Side-chain swaps in a nanobody against a Flavobacterium RelE/ParE toxin

The target was a type II toxin-antitoxin system RelE/ParE family toxin from an unclassified Flavobacterium.

Target sequence: MKIKFSKIAQLEYEEIIYYLYDNFGKEKATKFSDLLKQNLKQVKQFPESFSFFQNTDKRKFMVNPYITVIYYVNKDLECVEILNFWFNRSNPEVLLQHL

Starting nanobody (both chains numbered sequentially): QVQLQESGGGLVQAGGSLRLSCAASGRTYSIDNMGWFRQAPGKEREFVAAIDRTRIVTNYADSVKGRFTISRDNAKNTVYLQMNSLKPEDTAVYYCAAAIEIDDDDDYQYWGQGTQVTVSS

In silico complex, binder last:
């Protein structure tokens, strides 16, 4: 399957990279990107291997203890849609109103 | 589509330096990752360096760490490879590559024609 990022997810990814760089340095930011790519490889090969997000048809995986990725398996388009990056301590209700 | 054009290759003595450039044109707003690969005669093409859209996330092959530096000017849609302390084993055709999405496969969809780098002893 193909991977597609929503515009919001792309901006959230960039914000996470800038945040990690500013607070923890380049090595931490690079590690996050590497972990994300490892997860995306698994999702591309096994799209339904991760659990559902809340009571939605969206799925989730954790990149690290602080950051979760929300995605949707679009079987009609043969595409995994990366919808959002979510900080685990954030209020999920704001995110849910956009899903 | 995206088109990539390398420049800056040439002949240099061992210990010398070269700076490669790769200009991207076309639908450049979609480019996420840009990188350099190289291929010596009779060898498989190998990864050299990559840089993402943020210009913060970089990766290097172990063989070039500390000697090569990748950088990116998003305003010019151009990626650079500064190659210092060159060795004869760095002799290869260097290819610029671009990926349009963050992807798990290191899948670069667009490639330049390559530029020759020759390092003489």
């Amino acid at each position: 399957m193909k991977i597609k990022f929503s515009k919001i997810a792309q901006l959230e990814y960039e914000e996470i990279i800038y945040y990690l760089y500013d607070n923890f340095g380049k090595e931490k930011a690079t590690k996050f990107s590497d972990l994300l790519k490892q997860n995306l490889k698994q999702v591309k090969q096994f799209p339904e291997s991760f659990s559902f997000f809340q009571n939605t048809d969206k799925r989730k995986f954790m990149v690290n203890p602080y950051i979760t990725v929300i995605y949707y398996v679009n079987k009609d388009l043969e595409c995994v849609e990366i919808l959002n990056f979510w900080f685990n301590r954030s209020n999920p209700e704001v995110l849910l109103q956009h899903l | 589509q995206v088109q990539l054009q390398e420049s800056g290759g040439g002949l240099v003595q061992a210990g010398g330096s070269l700076r490669l450039s790769c200009a991207a044109s076309g639908r450049t707003y979609s480019i996420d990752n840009m990188g350099w690969f190289r291929q010596a005669p009779g060898k498989e093409r190998e990864f050299v360096a990559a840089i993402d859209r943020t210009r913060i996330v970089t990766n290097y092959a172990d063989s070039v760490k500390g000697r090569f530096t990748i950088s990116r000017d998003n305003a010019k849609n151009t990626v650079y490879l500064q190659m210092n302390s060159l060795k004869p084993e760095d002799t290869a055709v260097y290819y610029c590559a671009a990926a349009i999405e963050i992807d798990d496969d290191d899948d670069y969809q667009y490639w330049g024609q390559g530029t020759q780098v020759t390092v003489s002893s």

All structures and binding outcomes described here were predicted computationally rather than measured.

1. Swapping V to I at position 57 (CDR2) and Q to E at position 109 (CDR3) gave a predicted gain, and the variant became the parent. The longer I57 kept valine's contacts with target I17 and S33 and also reached A29, plausibly filling that helical surface better. Neither residue at 109 engaged the target steadily.

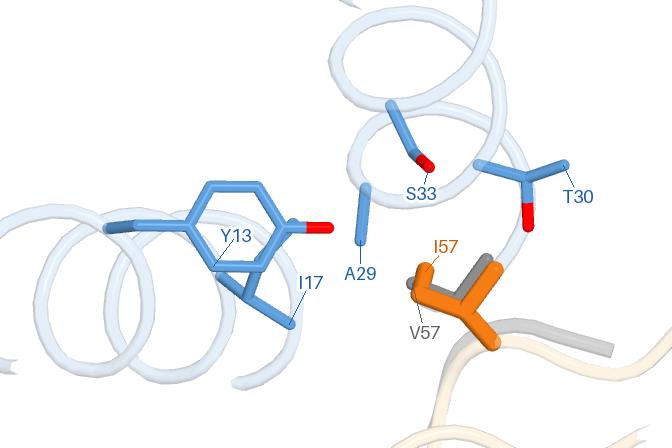
V to I at position 57 near target I17, A29 and S33, with the old side chain gray, the new one orange and target residues blue. The close-ups each come from a single predicted structure, whose polar contacts are dashed; some don't hold up in repeat predictions, and the text doesn't count them.

2. Swaps of I to V at position 57, N to H at 59 and I to N at 100 left predicted binding about level, so the parent stayed. V57 traded target A29 for T30, H59 hydrogen-bonded to target D34, and position 100 remained unengaged. Small gains and losses may have cancelled.

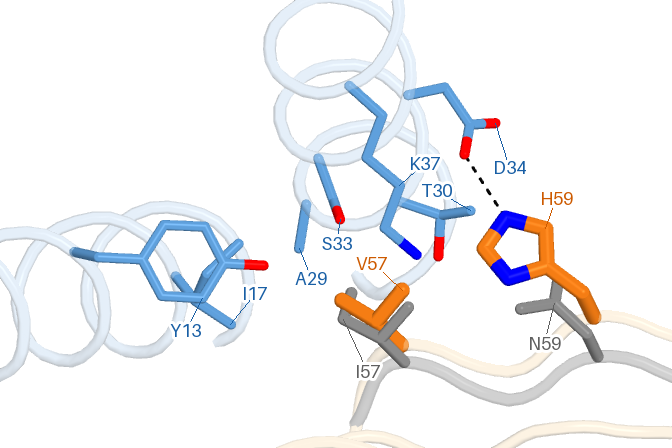
I to V at position 57 and N to H at 59, with target I17, A29, T30 and D34.

3. With I to Y at position 56 (CDR2) and D to W at 105 (CDR3), the variant was predicted to bind far more weakly and was dropped. No reliable complex emerged. I56 had rested against target I17, Y18 and Y21, where a ring may fit poorly, although tryptophan replacing an aspartate that grazed target K37 could also have been responsible.

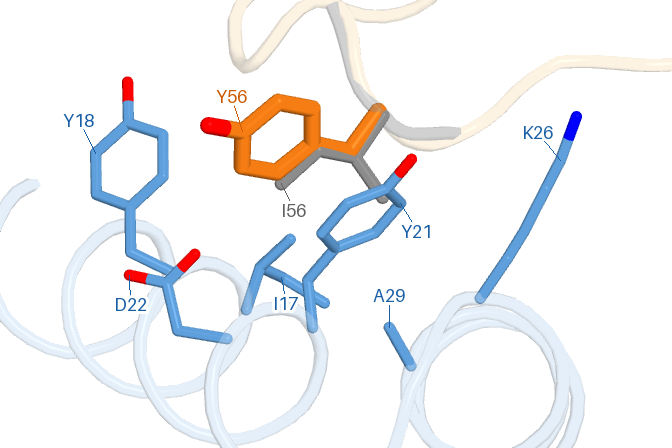
I to Y at position 56, with target I17, Y18 and Y21.

4. Changing T to Y at position 54 (CDR2) and I to L at 102 (CDR3) produced a large predicted loss, leaving the parent in place. The binding geometry became uncertain. T54 had nestled against target E14, I17 and Y18, perhaps with little room for tyrosine, while I102 had contacted target F5 and Y13.

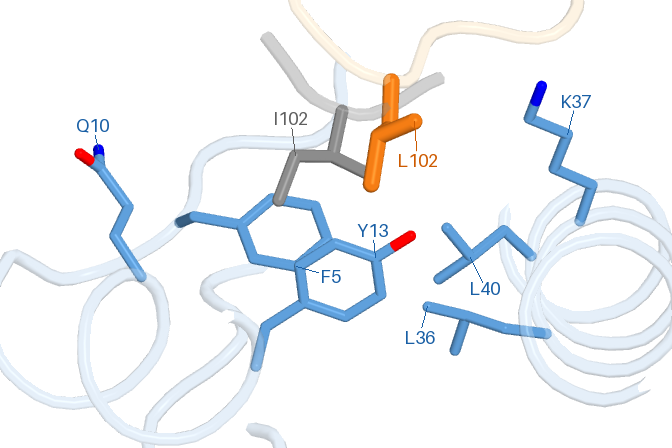
I to L at position 102, with target F5 and Y13.

5. The variant with D to N at position 32 (CDR1) and D to V at 103 (CDR3) came out ahead in the prediction and was carried forward. Where aspartate had only brushed target Q10, the neutral amide of N32 hydrogen-bonded to it. V103 gave up a salt bridge to target K44 and merely skimmed K37, suggesting that this charge pair was dispensable.

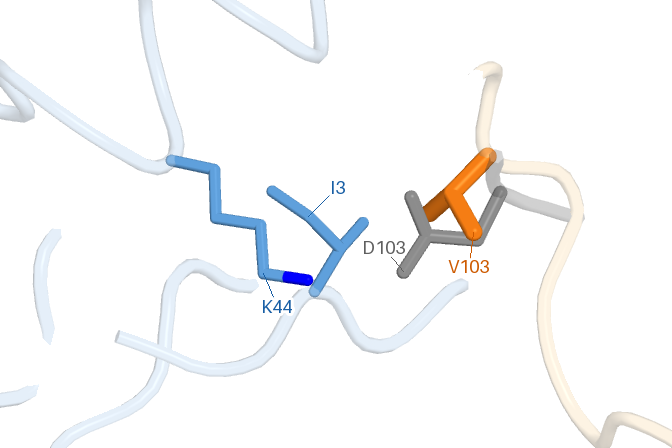
D to V at position 103, with target I3 and K44.

6. Y to S at position 29, I to V at 57 and V to S at 103 made no appreciable predicted difference and were not kept. Position 29 had no steady contact either way, V57 again exchanged target A29 for T30, and S103 lay loosely near target I3, K37, L40 and K44. Valine at 57 again seemed tolerable.

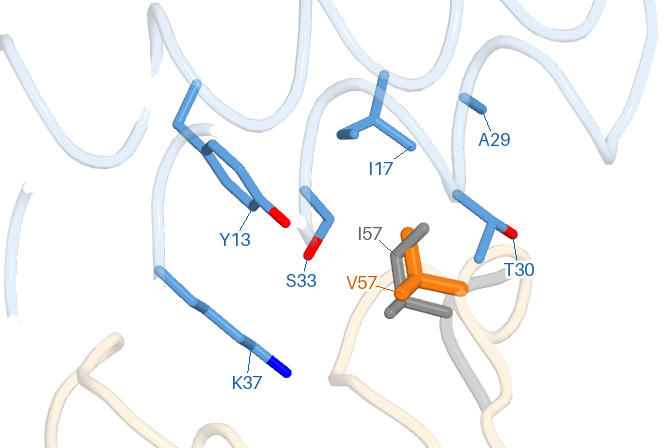
I to V at position 57, with target I17, A29, T30 and S33.

7. Combining N to D at position 32 with I to L at 56 was computed to be strongly unfavorable, and the parent stood. D32 lost the hydrogen bond to target Q10, while L56 retained isoleucine's neighbors. Earlier parents had carried D32, so leucine's different branching may also have mattered, but the contacts did not explain so large a loss.

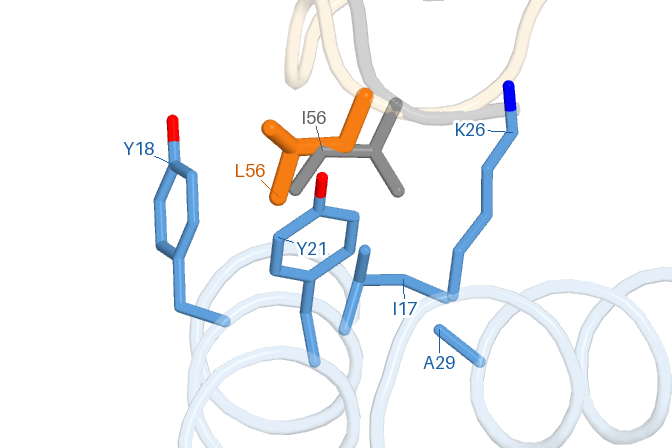
I to L at position 56, with target I17, Y18 and Y21.

8. D to A at position 52 (CDR2), I to F at 57 and E to L at 101 (CDR3) fell far behind in the prediction and were discarded. The nanobody could not be placed with confidence. D52 had lightly touched target Y13, and E101 had lain against target K4 and hydrogen-bonded to the F5 backbone. Losing those polar groups, or crowding position 57 with a ring, might have contributed.

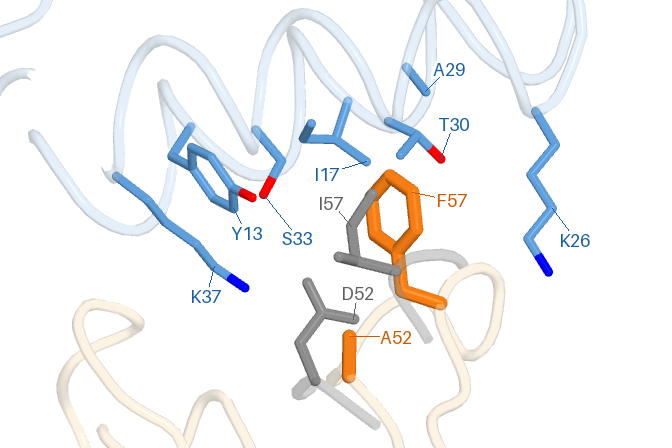
I to F at position 57 and D to A at 52, with target Y13, I17, A29 and S33.

9. Swapping I to R at position 56 and T to N at 58 (CDR2) brought a predicted loss, so neither was retained. R56 still met target I17, Y18 and Y21 and added a salt bridge to D22, while N58 preserved the hydrogen bond to target K26. A flexible, charged chain may have suited this largely nonpolar patch less well than isoleucine.

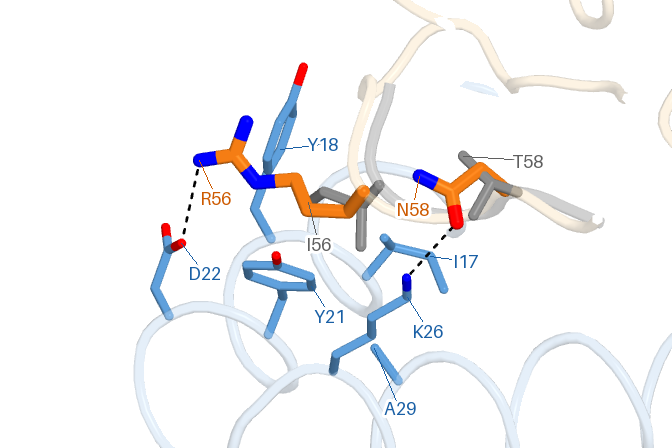
I to R at position 56 and T to N at 58, with target Y18, Y21, D22 and K26.

10. The variant carrying I to W at position 56 and D to Y at 104 (CDR3) was predicted to bind much more weakly and was set aside. Its placement was unresolved. Because D104 had no steady partner in the parent, suspicion fell on the bulky tryptophan beside target Y18 and Y21, though the swaps were not separated.

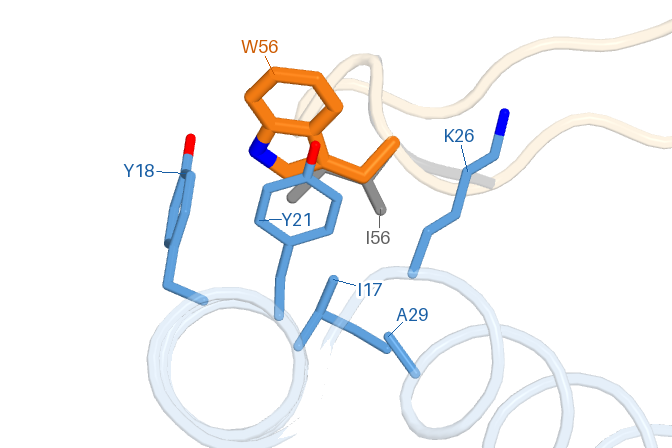
I to W at position 56, with target I17, Y18 and Y21.

11. A large predicted loss followed D to Y at position 52, D to L at 104 and D to S at 105, and the parent remained. No trustworthy arrangement was found. Of these aspartates, only D52 had touched the target, at Y13. Tyrosine might have crowded that spot, or the lost negative charge might have reduced attraction to the target's lysines.

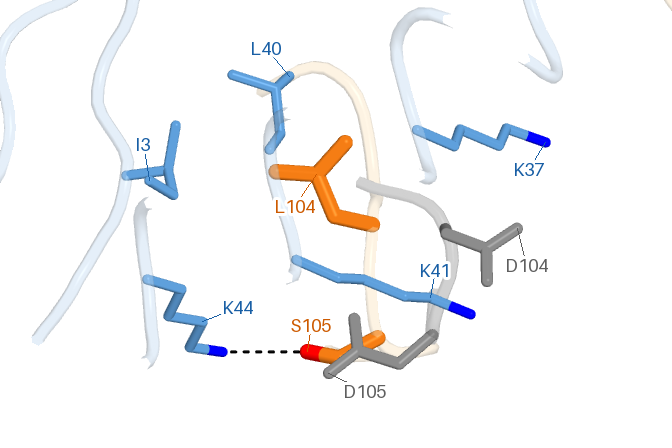
D to L at position 104 and D to S at 105, with target K37, K41 and K44.

12. With I to Y at position 100 and E to Y at 101, both in CDR3, the nanobody was predicted to bind more tightly and became the parent. Y100 reached target K4, whereas isoleucine had been unengaged. Y101 surrendered glutamate's backbone hydrogen bond but settled against target I3, F5, L36 and L40, a hydrophobic patch between strand and helix that plausibly suited a ring. Binder D52 also gained a hydrogen bond to target Y13, and V103 reached target L40.

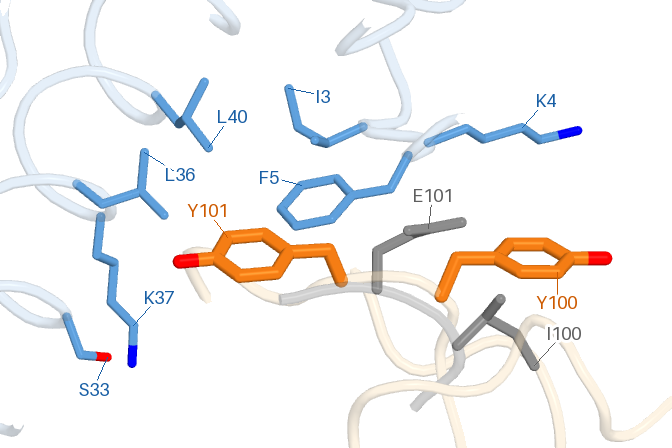
I to Y at position 100 and E to Y at 101, with target I3, K4, F5, L36 and L40.

13. V to N at position 103 and D to A at 106 were computed to be unfavorable and were not adopted. V103 had by now been lying along target L40, K41 and K44, whereas the polar N103 only grazed K37. A106 lost a faint contact with target K2, and binder D104 lost its salt bridge to K44. Valine probably mattered more here than before the tyrosines arrived.

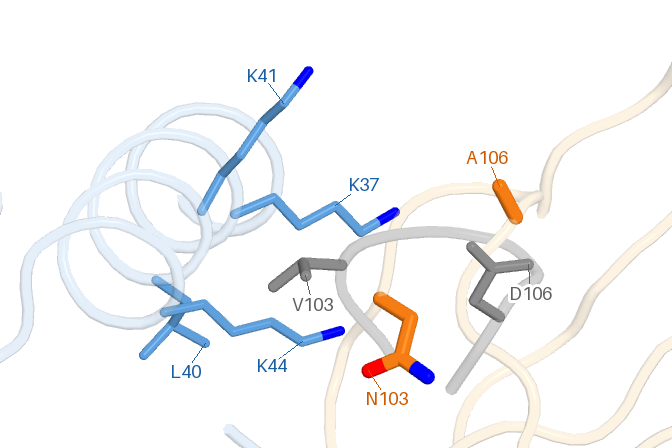
V to N at position 103 and D to A at 106, with target K37, L40, K41 and K44.

14. Swaps of N to D at position 33 (CDR1), I to V at 102 and D to P at 105 yielded a predicted gain and defined the next parent. D33 brought a negative charge near target K37, and the backbone of V102 hydrogen-bonded to that lysine, which I102 had only brushed. P105, like the aspartate, made no steady contact, but may have stiffened the loop.

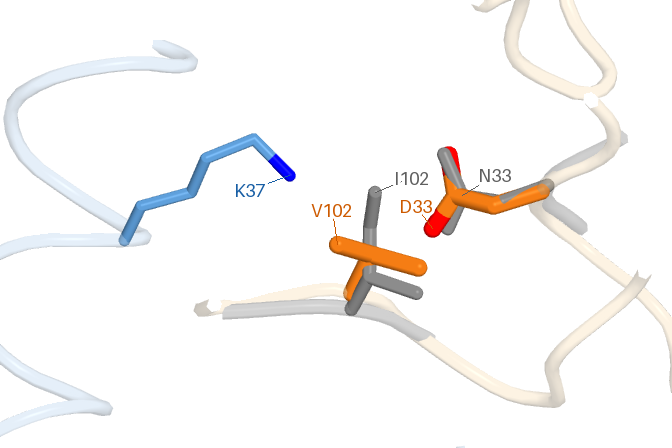
I to V at position 102 and N to D at 33, with target K37.

15. T to H at position 54 and T to L at 58 came out far behind in the prediction and were rejected. H54 hydrogen-bonded to target E14 and Y18 but lost threonine's packing against Y13 and I17. L58, lacking a hydroxyl, lost the hydrogen bond to target K26. Binder N32 and D52 also lost their hydrogen bonds, suggesting a shifted interface.

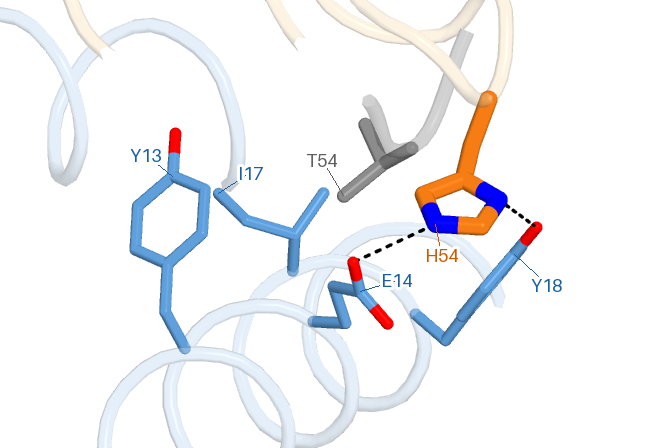
T to H at position 54, with target Y13, E14, I17 and Y18.

16. Together, T to K at position 54, I to E at 56 and Y to L at 101 were computed to be highly unfavorable, so the parent was kept. The prediction offered no dependable complex. The variant put charges at two positions facing target I17 and Y18 and removed the ring from the hydrophobic patch, any of which could have been costly.

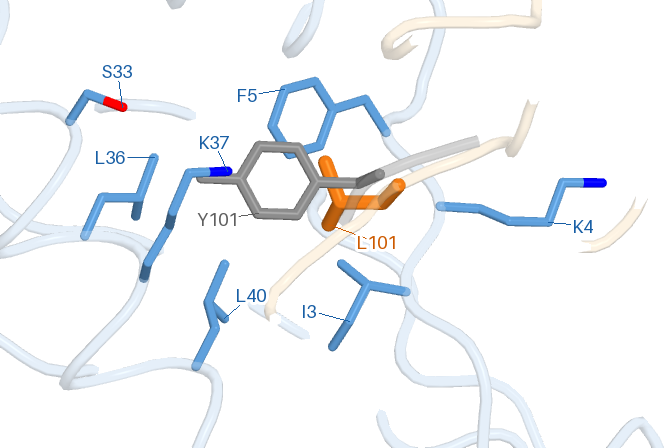
Y to L at position 101, overlaid on the parent's pose, with target I3, F5, L36 and L40.

17. The variant with Y to S at position 101 and D to E at 107 (CDR3) was predicted to bind far more weakly and went no further. Tyrosine had spanned target I3, F5, L36, K37 and L40, while serine only skimmed I3 and F5, and binder V102 lost its hydrogen bond to K37. E107 preserved the salt bridge to target K44, making the missing ring the likelier cause.

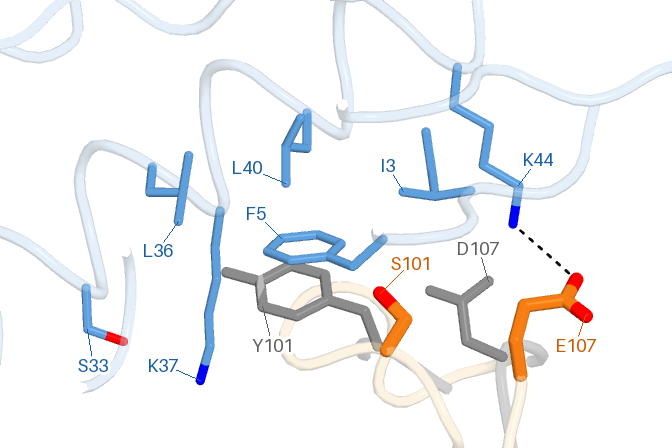
Y to S at position 101 and D to E at 107, with target I3, F5, L40 and K44.

18. I to T at position 57 and T to F at 58 gave a predicted loss and were not carried forward. The smaller, polar T57 lost target I17 and A29, touching Y13 and S33 only lightly. F58 leaned against target K26 but could not replace threonine's hydrogen bond. Both swaps plausibly loosened CDR2.

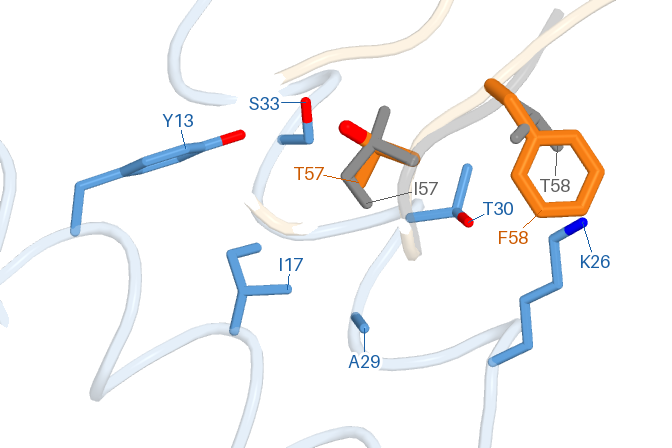
I to T at position 57 and T to F at 58, with target I17, K26, A29 and S33.

The best design was variant 14, which incorporated the swaps of variants 1, 5 and 12. It was predicted to bind far more tightly than the starting nanobody, with a confidently modelled interface.

Final sequence: QVQLQESGGGLVQAGGSLRLSCAASGRTYSINDMGWFRQAPGKEREFVAAIDRTRIITNYADSVKGRFTISRDNAKNTVYLQMNSLKPEDTAVYYCAAAYYVVDPDDYEYWGQGTQVTVSS

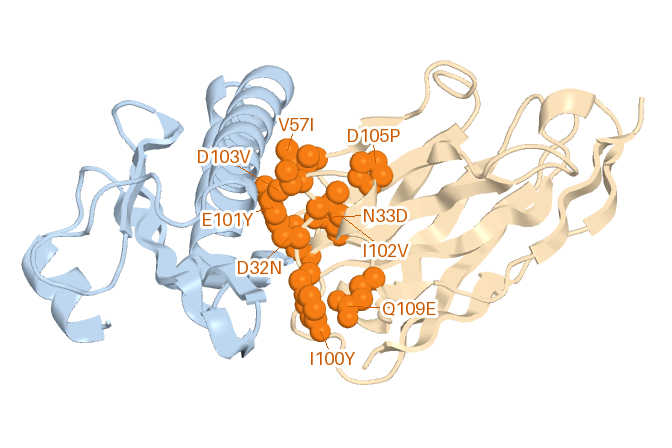
The final complex, with the target pale blue, the nanobody pale orange and side chains differing from the start as orange spheres.

Although every swap was tested alongside others, the predictions favored two nonpolar anchors. In CDR2, they favored a compact T54, I56 and isoleucine or valine at 57 against the helical surface around target I17, Y18 and Y21. In CDR3, they favored aromatic Y101 against target I3, F5, L36 and L40, with Y100 along K2 and K4 and a nonpolar V103 beside L40.

Polar partners surrounded these anchors in the final model. Binder N32, D52 and T58 hydrogen-bonded to target Q10, Y13 and K26, respectively, and the V102 backbone to K37. Binder R53 paired with target E14, D104 and D107 with K44, and E109 with K2. The predictions argued against rings or charges at 54 and 56, and even leucine at 56, against rings or polar residues at 57, and against stripping the polar groups from 52 or 58 or shrinking Y101.